Side-chain requirements of a nanobody directed against Gar1

The site examined on Gar1, an H/ACA RNA-protein complex protein from Ignisphaera, posed a problem of mixed chemistry. Its strands presented phenylalanine and proline rings beside threonine hydroxyls and exposed backbone, with basic and amide side chains nearby. A binder had to cover the nonpolar surface while satisfying the polar groups around it. All structures and outcomes described here were computed, and none was measured.

Target sequence: MVWQYCFCGVTSLTTKPLGSVIHVTKSNYVIVKLSESHELPHVGVEVVNANNEVIGKVIDIIGPTAQPFAVIKPLKHTVTSLLKPTSFLFYRIPRKSGKKGRRHEL

Starting nanobody sequence: QVQLQESGGGLVQAGGSLRLSCAASGRTIYDLTVGWFRQAPGKEREFVATVLRRLDGIVYADFVKGRFTLSRDNAKNMVYLQMNSLKPEDTAVYYCGAKEDADGLDDPEDYDYWGQGTQVTVSS

This is the structural model for those sequences.
């Protein structure tokens, strides 16, 4: 449909690294040691695994400023049985439009 | 600057396997986010898989479903894409892309360096 072409680029998602799983709590929350990215995820962002499957959402950022951790509420309790310590997770946010400080040439 | 060269493409029957290679020069592959993308005729360049600079994090496109495996060999300055259980819909030119940050892992417009591509053709 012609209208689909008009909207494809406006709703793009971008995938960013979150960090490595270190622990699943007794209350079934996933604790993730955040990677050394210069941006922290916002509470509420959707978390995905290496296969781009949604596992849950960030509900809190905890720990010292030098080493923050994310607390993930899983989509279902069964999601956590597939996570191992050191599993690397990602999050998705809407891609910012525009070319703020970036140039792209192919 | 960074130069990338893909190899390993070819013709294969459905269900078969191919291993694509991306050779980098000019920079250490460890310091680059490196991804594979593909483009079929009449379609836009599509994300396949990316490995993060300096980390063990790898993310695959949803359609991969465990069929492809991305790996990095820092000693040889290479990234590999092992493609198993190939289907006719995997037919495309496969491109290796690279960039220096970790933003936008799955969008080809966020990648700064590109190879020339290698053709993969999967016959039914």

Numbering ran sequentially along each chain, without an antibody scheme. In the starting model, the nanobody's CDR2 loop lay against target Pro17, Phe88 and Phe90, while CDR3 ran along target Thr15 to Pro17 and reached Arg95 and Arg102. A script introduced each mutant's changes into the best nanobody so far, termed the parent, which was retained unless a replacement is stated.

(1) The first mutant combined p.Asp106Ser and p.Tyr111Phe in CDR3. Asp106 had rested against target Thr15 and hydrogen-bonded to it, including its backbone, whereas Tyr111 had no persistent contact. The predicted effect was strongly negative, and no reliable binding mode emerged. Serine may have been too short to maintain those bonds, although the mutations were not separated.

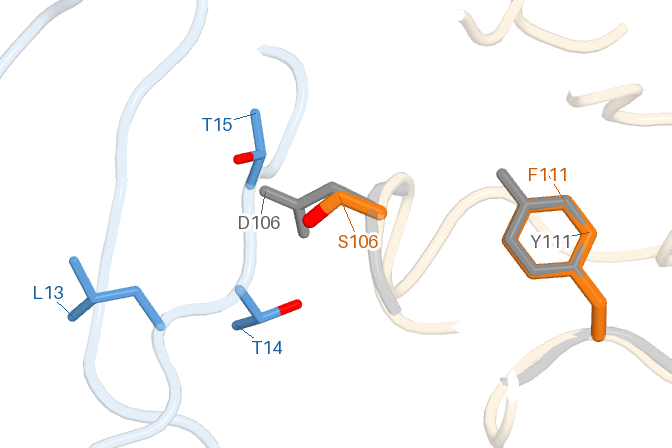
Mutations p.Asp106Ser and p.Tyr111Phe, laid onto the parent's pose near target Leu13, Thr14 and Thr15, with old side chains gray, new ones orange and target residues blue. The close-ups each come from a single predicted structure, whose polar contacts are dashed; the text counts only contacts that most of the models share.

(2) Next, p.Gly57Leu in CDR2 accompanied p.Leu105Glu in CDR3. Gly57 had grazed target Phe88 and Phe90; Leu105 had paired its backbone with target Thr15 and nestled against Thr15, Pro17 and Phe90. Predicted affinity decreased sharply, leaving the nanobody's placement uncertain. Burying a carboxylate on nonpolar rings was probably costly, and leucine could also have crowded CDR2.

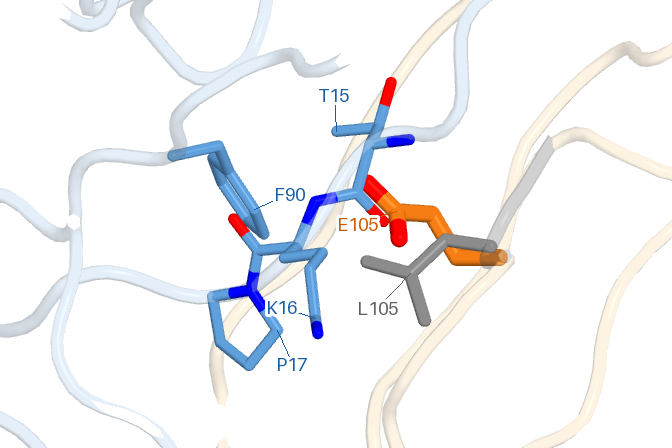
Mutation p.Leu105Glu, laid onto the parent's pose beside target Thr15, Lys16, Pro17 and Phe90.

(3) Alone, p.Leu105Tyr placed an aromatic ring where leucine had met target Thr15, Pro17 and Phe90. This mutant underperformed badly in silico and could not be positioned reliably. The rigid phenol probably did not fit in the space available beside the paired backbones.

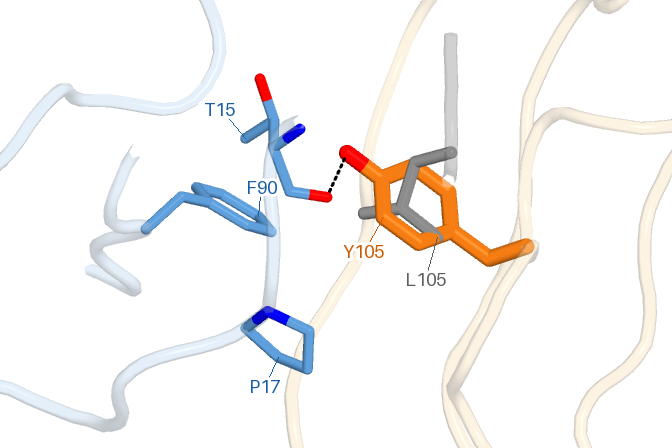
Mutation p.Leu105Tyr with target Thr15, Pro17 and Phe90.

(4) Mutation p.Leu105Ile altered the same contact, while p.Glu109Leu changed a CDR3 residue with no lasting target partner. The modelled interface deteriorated. Ile105 kept the backbone bond and touched target Thr15 and Phe90 but lost Pro17, and Leu109 remained unengaged. Branching closer to the backbone may have shortened the side chain's reach, though the second mutation could have contributed.

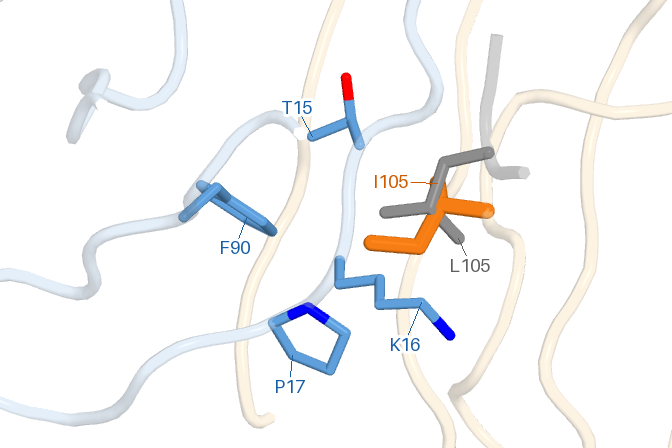
Mutation p.Leu105Ile with target Thr15, Lys16, Pro17 and Phe90.

(5) In CDR2, p.Leu55Glu replaced a leucine lying on target Phe88; in CDR3, p.Asp110Glu lengthened an acid that had formed a salt bridge with target Arg102. Predicted affinity increased, and this mutant became the parent. Glu55 still leaned on Phe88, presumably through its methylene groups, while Glu110 held no regular contact. The contacts did not explain the gain, and neither mutation could be credited individually.

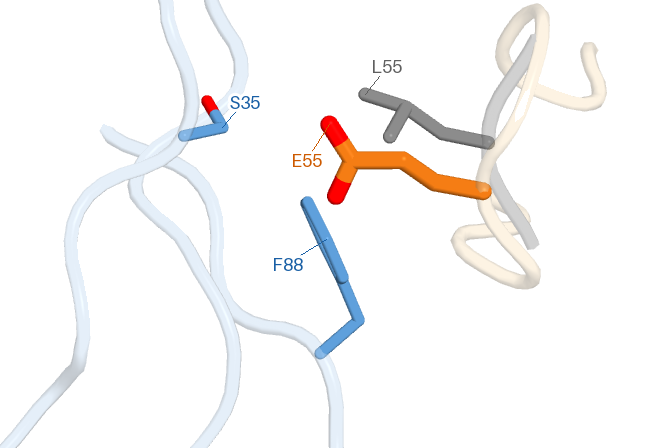
Mutation p.Leu55Glu with target Ser35 and Phe88.

(6) Mutation p.Thr28Pro affected a CDR1 residue that had not engaged the target. The predicted effect was essentially neutral. Pro28 also stayed clear of Gar1, suggesting that a backbone constraint there mattered little to the interface.

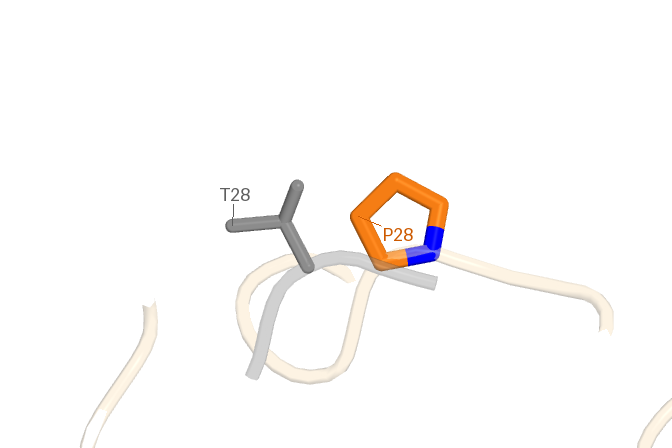
Mutation p.Thr28Pro, with no target residue close enough to be drawn.

(7) With p.Asp106Asn, an amide replaced the carboxylate that had hydrogen-bonded to target Thr15 and its backbone. The modelled interface improved, and the mutation was carried forward in the new parent. Asn106 bonded to the backbone of target Leu13 and Thr15 and lay against Thr14 and Thr15. Asparagine resembles aspartate in size but can also donate hydrogen bonds, which probably let it satisfy a backbone carbonyl.

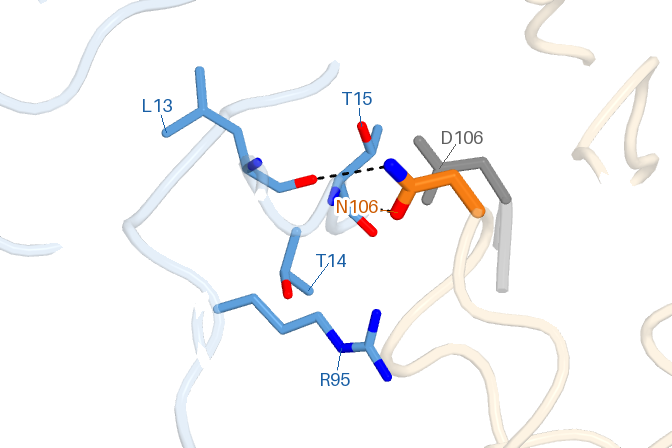
Mutation p.Asp106Asn with target Leu13, Thr14, Thr15 and Arg95.

(8) The pair p.Gly104Val and p.Asn106Lys altered a glycine that skimmed target Thr14 to Lys16 and the asparagine bonded to the Leu13 and Thr15 backbone. The mutant fell far short of the parent in silico, with no dependable placement. Valine may have crowded the strand or distorted CDR3, while lysine was unlikely to reproduce the compact amide's bonds.

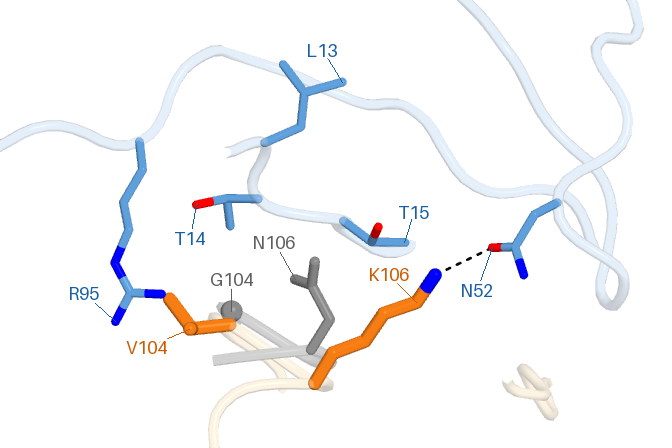
Mutations p.Asn106Lys and p.Gly104Val with target Leu13, Thr14, Thr15, Asn52 and Arg95.

(9) Mutation p.Leu105Thr shortened a side chain that now contacted target Thr15, Lys16, Pro17 and Phe90. Predicted affinity decreased. Thr105 preserved the backbone pairing and added a bond to the Thr15 backbone, but of its packing partners only Phe90 remained. Binder Asp103 exchanged its salt bridge with target Lys16 for a backbone hydrogen bond, and binder Asp107 released target Thr14. The new bonds apparently could not repay these losses.

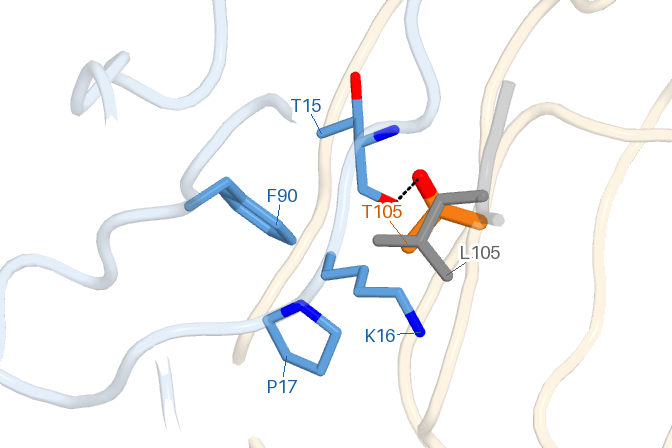
Mutation p.Leu105Thr with target Thr15, Lys16, Pro17 and Phe90.

(10) Here p.Asp101Lys reversed a CDR3 charge without a stable partner, and p.Leu105Gln changed the leucine seated between target Thr15 and Phe90. The modelled interface deteriorated markedly. Lys101 stayed unengaged, and Gln105 merely hydrogen-bonded to the Thr15 backbone. Binder Tyr60 gained a backbone bond to target Asn52, but binder Val59, Ala102 and Asn106 lost target Ala50, Pro17 and Leu13, respectively. Removing the hydrophobic anchor plausibly let the nanobody shift.

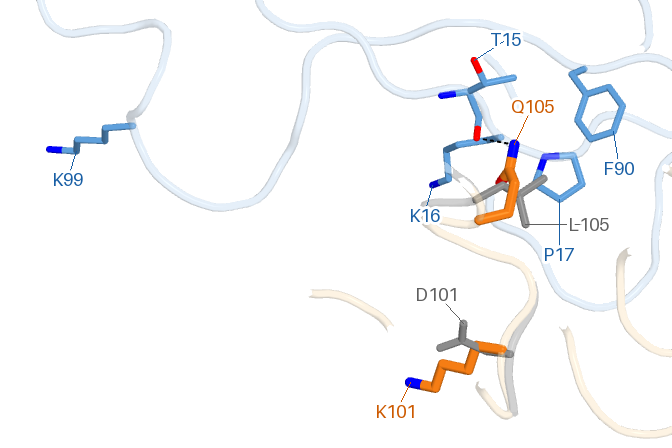
Mutations p.Leu105Gln and p.Asp101Lys with target Thr15, Lys16, Pro17, Phe90 and Lys99.

(11) Mutation p.Ala102Tyr enlarged a CDR3 residue resting on target Pro17. Predicted affinity was about unchanged. Tyr102 retained Pro17 and reached target Ser37, while binder Asn106 no longer pressed against target Thr15. The position seemed open enough to accept a ring without benefiting from it.

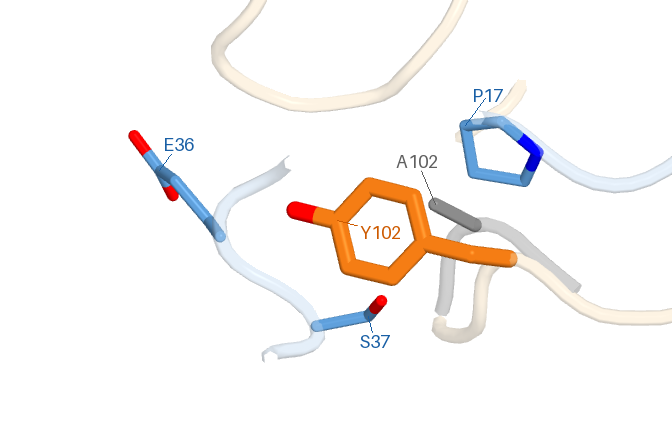
Mutation p.Ala102Tyr with target Pro17, Glu36 and Ser37.

(12) In this mutant, p.Leu105Ile was joined by p.Glu109Asp. Leu105 had touched target Thr15 to Pro17 and Phe90, and Glu109 now formed a salt bridge with target Arg95. A large negative effect was predicted. Asp109 kept the bridge and Ile105 the backbone pairing, but Ile105 missed Lys16 and Pro17, and binder Asp107 lost target Thr14. The recurring loss of Pro17 implicated isoleucine's shape, without excluding a cost from the shorter acid.

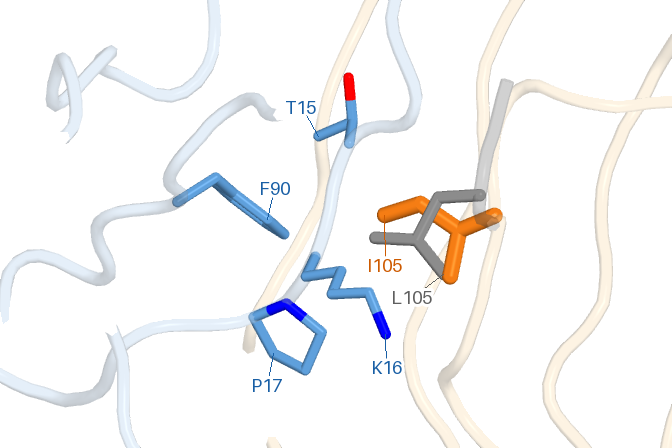
Mutation p.Leu105Ile with target Thr15, Lys16, Pro17 and Phe90.

(13) Mutations p.Leu105Tyr and p.Glu109Lys replaced the leucine on target Pro17 and Phe90 and the acid paired with target Arg95. Predicted affinity dropped steeply, and no credible arrangement was obtained. Tyrosine alone had been enough to do this in the starting design; lysine may have added repulsion from Arg95.

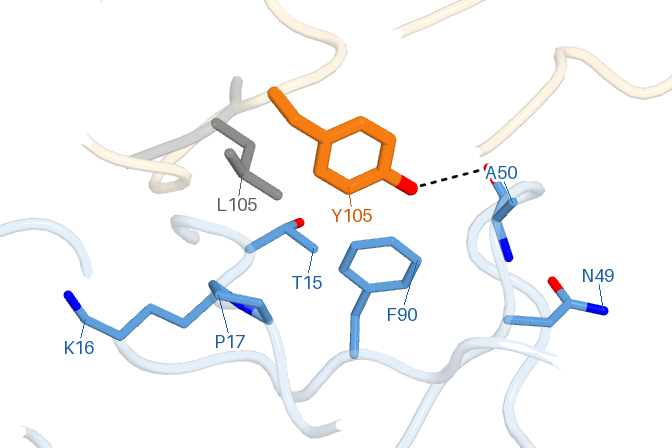
Mutation p.Leu105Tyr with target Thr15, Lys16, Pro17, Asn49, Ala50 and Phe90.

(14) The single mutation p.Leu105Phe introduced a wholly nonpolar ring where leucine had contacted target Thr15 to Pro17 and Phe90. It underperformed greatly in silico, without a well-defined binding mode. Since phenylalanine lacks tyrosine's hydroxyl, ring size and shape were the likelier obstacle for both.

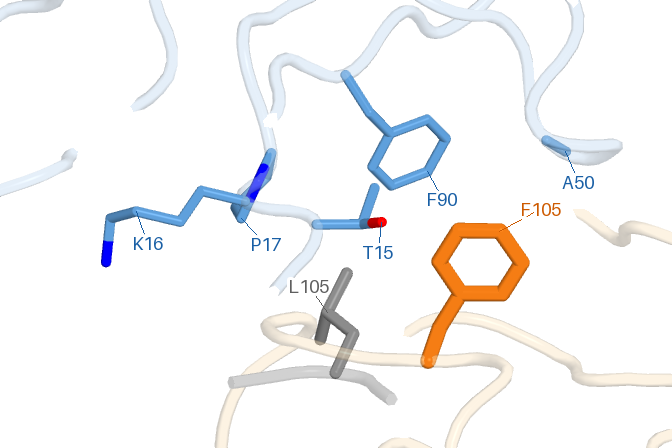
Mutation p.Leu105Phe with target Thr15, Lys16, Pro17, Ala50 and Phe90.

(15) Mutation p.Ile58Thr changed a CDR2 residue that brushed target Ala50 and Phe90, while p.Asn106Asp restored the original acid in place of the amide bonded to target Leu13 and Thr15. The predicted effect was negative. Thr58 remained marginal; Asp106 bonded to Thr14 and Thr15 but not Leu13. This mirrored mutant 7 and supported the inferred value of a donor there.

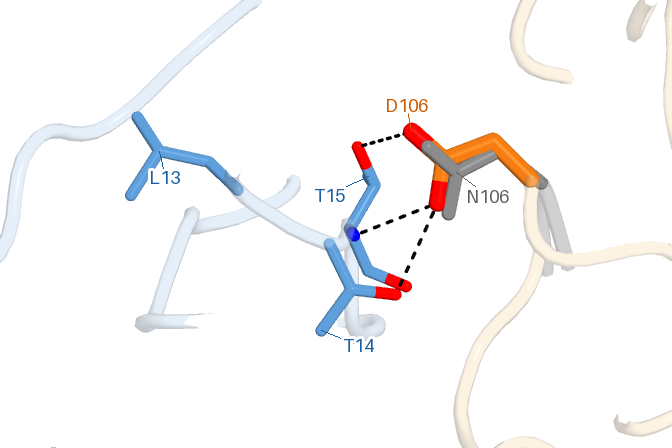
Mutation p.Asn106Asp with target Leu13, Thr14 and Thr15.

(16) Next, p.Asp101Ser replaced an unengaged acid, and p.Asn106Gln extended the amide that bridged the target backbone at Leu13 and Thr15. Predicted affinity decreased substantially. Ser101 found no partner, Gln106 only rested on Thr15, and binder Leu105 lost its backbone bond and packing with that residue. Binder Tyr60 took over from Val59 against target Ala50. The extra methylene probably misplaced the amide and displaced the loop, although it was not tested alone.

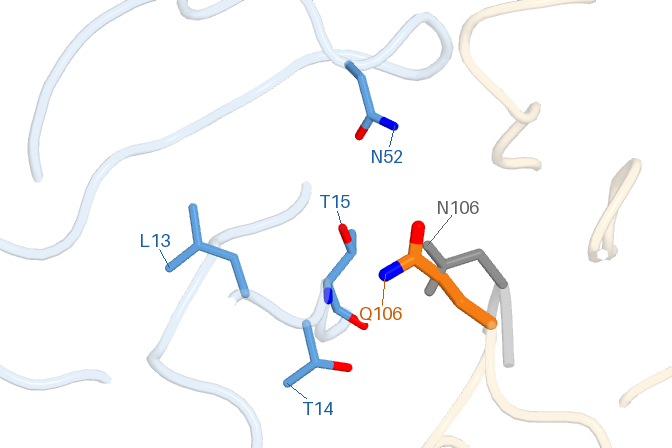
Mutation p.Asn106Gln with target Leu13, Thr14, Thr15 and Asn52.

(17) Mutation p.Leu105Phe, at the contact with target Pro17 and Phe90, was combined with p.Asp107Glu. Asp107 had hydrogen-bonded to target Thr14 and formed a close salt bridge with Arg95. The modelled interface deteriorated severely, and the nanobody's position was unresolved. Because phenylalanine alone had done likewise, little could be inferred about Glu107.

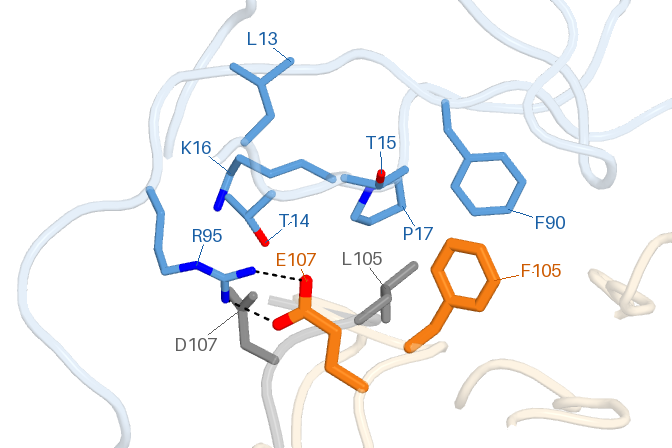
Mutations p.Leu105Phe and p.Asp107Glu with target Leu13 to Pro17, Phe90 and Arg95.

(18) In CDR2, p.Val59Leu enlarged a side chain lying against target Ala50 and Phe90. The mutant performed much like the parent in silico. Leu59 kept both contacts and reached target Thr15, while binder Asn106 ceased to lie against that threonine. One contact appeared to have been traded for another.

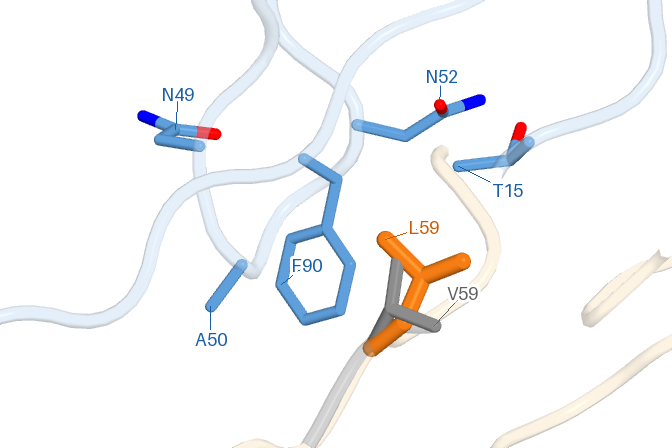
Mutation p.Val59Leu with target Thr15, Asn49, Ala50, Asn52 and Phe90.

(19) Together, p.Leu105Asn and p.Asn106Leu swapped the leucine on target Pro17 and Phe90 with the amide bonded to target Leu13 and Thr15. The predicted effect was heavily negative. Leu106 took over the Thr15 backbone pairing and the Phe90 contact, while Asn105 touched target Thr14 and Lys16. Binder Ala102 left Pro17, and binder Asp103 and Glu109 lost their salt bridges to target Lys16 and Arg95. The loop seemingly slipped by one residue to keep a leucine on the hydrophobic patch.

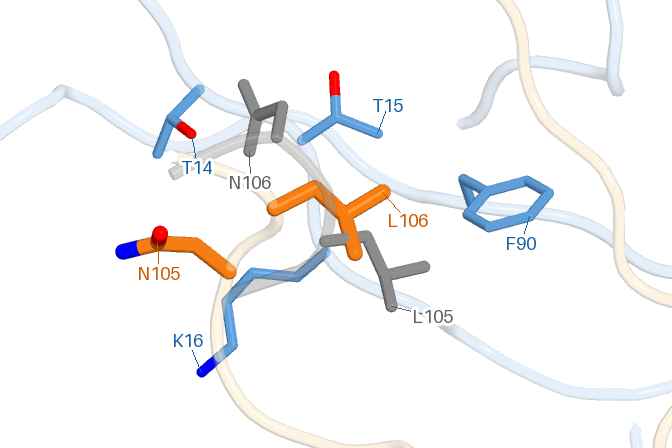
Mutations p.Leu105Asn and p.Asn106Leu, with the parent laid onto the new pose, beside target Thr14, Thr15, Lys16 and Phe90.

The best design overall was mutant 7, carrying p.Leu55Glu, p.Asp106Asn and p.Asp110Glu. It far outperformed the starting nanobody in silico, although its interface was predicted with only moderate confidence.

Final nanobody sequence: QVQLQESGGGLVQAGGSLRLSCAASGRTIYDLTVGWFRQAPGKEREFVATVLRREDGIVYADFVKGRFTLSRDNAKNMVYLQMNSLKPEDTAVYYCGAKEDADGLNDPEEYDYWGQGTQVTVSS

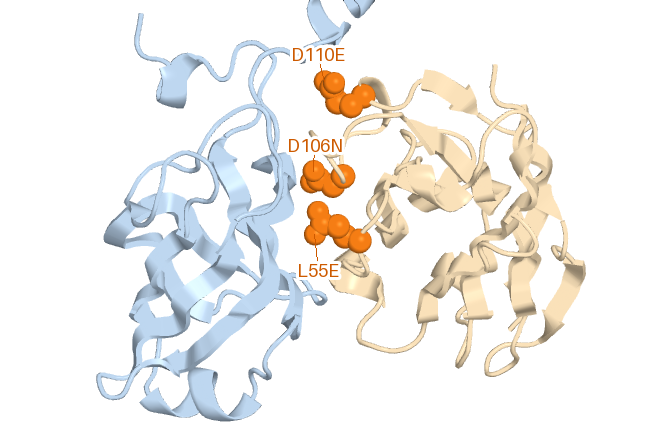
The final complex, with Gar1 pale blue, the nanobody pale orange and side chains differing from the start as orange spheres.

The predictions favored a binder whose CDR3 paired with the target backbone at Thr15 and placed Leu105 against Pro17 and Phe90. No replacement tried matched leucine: aromatic rings seemed too bulky, beta-branched residues missed Pro17, and polar residues gave up packing. At binder position 106, they favored asparagine, a short amide able to bond to the backbone of target Leu13 and Thr15. Aspartate did less well, and serine, glutamine, lysine and leucine appeared only in much poorer double mutants.

Around this core, the best model placed binder Asp103 against target Lys16, and Asp107 and Glu109 against Arg95. Binder Leu52, Glu55 and Val59 covered the patch formed by target Pro17, Phe88 and Phe90, while framework Tyr60 and Asp62 bonded to target Ala50 and Asn52. These roles rested mainly on modelled contacts. Pro28, Leu59 and Tyr102 were tolerated in the binder without gain. On balance, the predictions favored keeping acids opposite the target's basic residues and avoiding added bulk or any change of order at binder positions 104 to 106.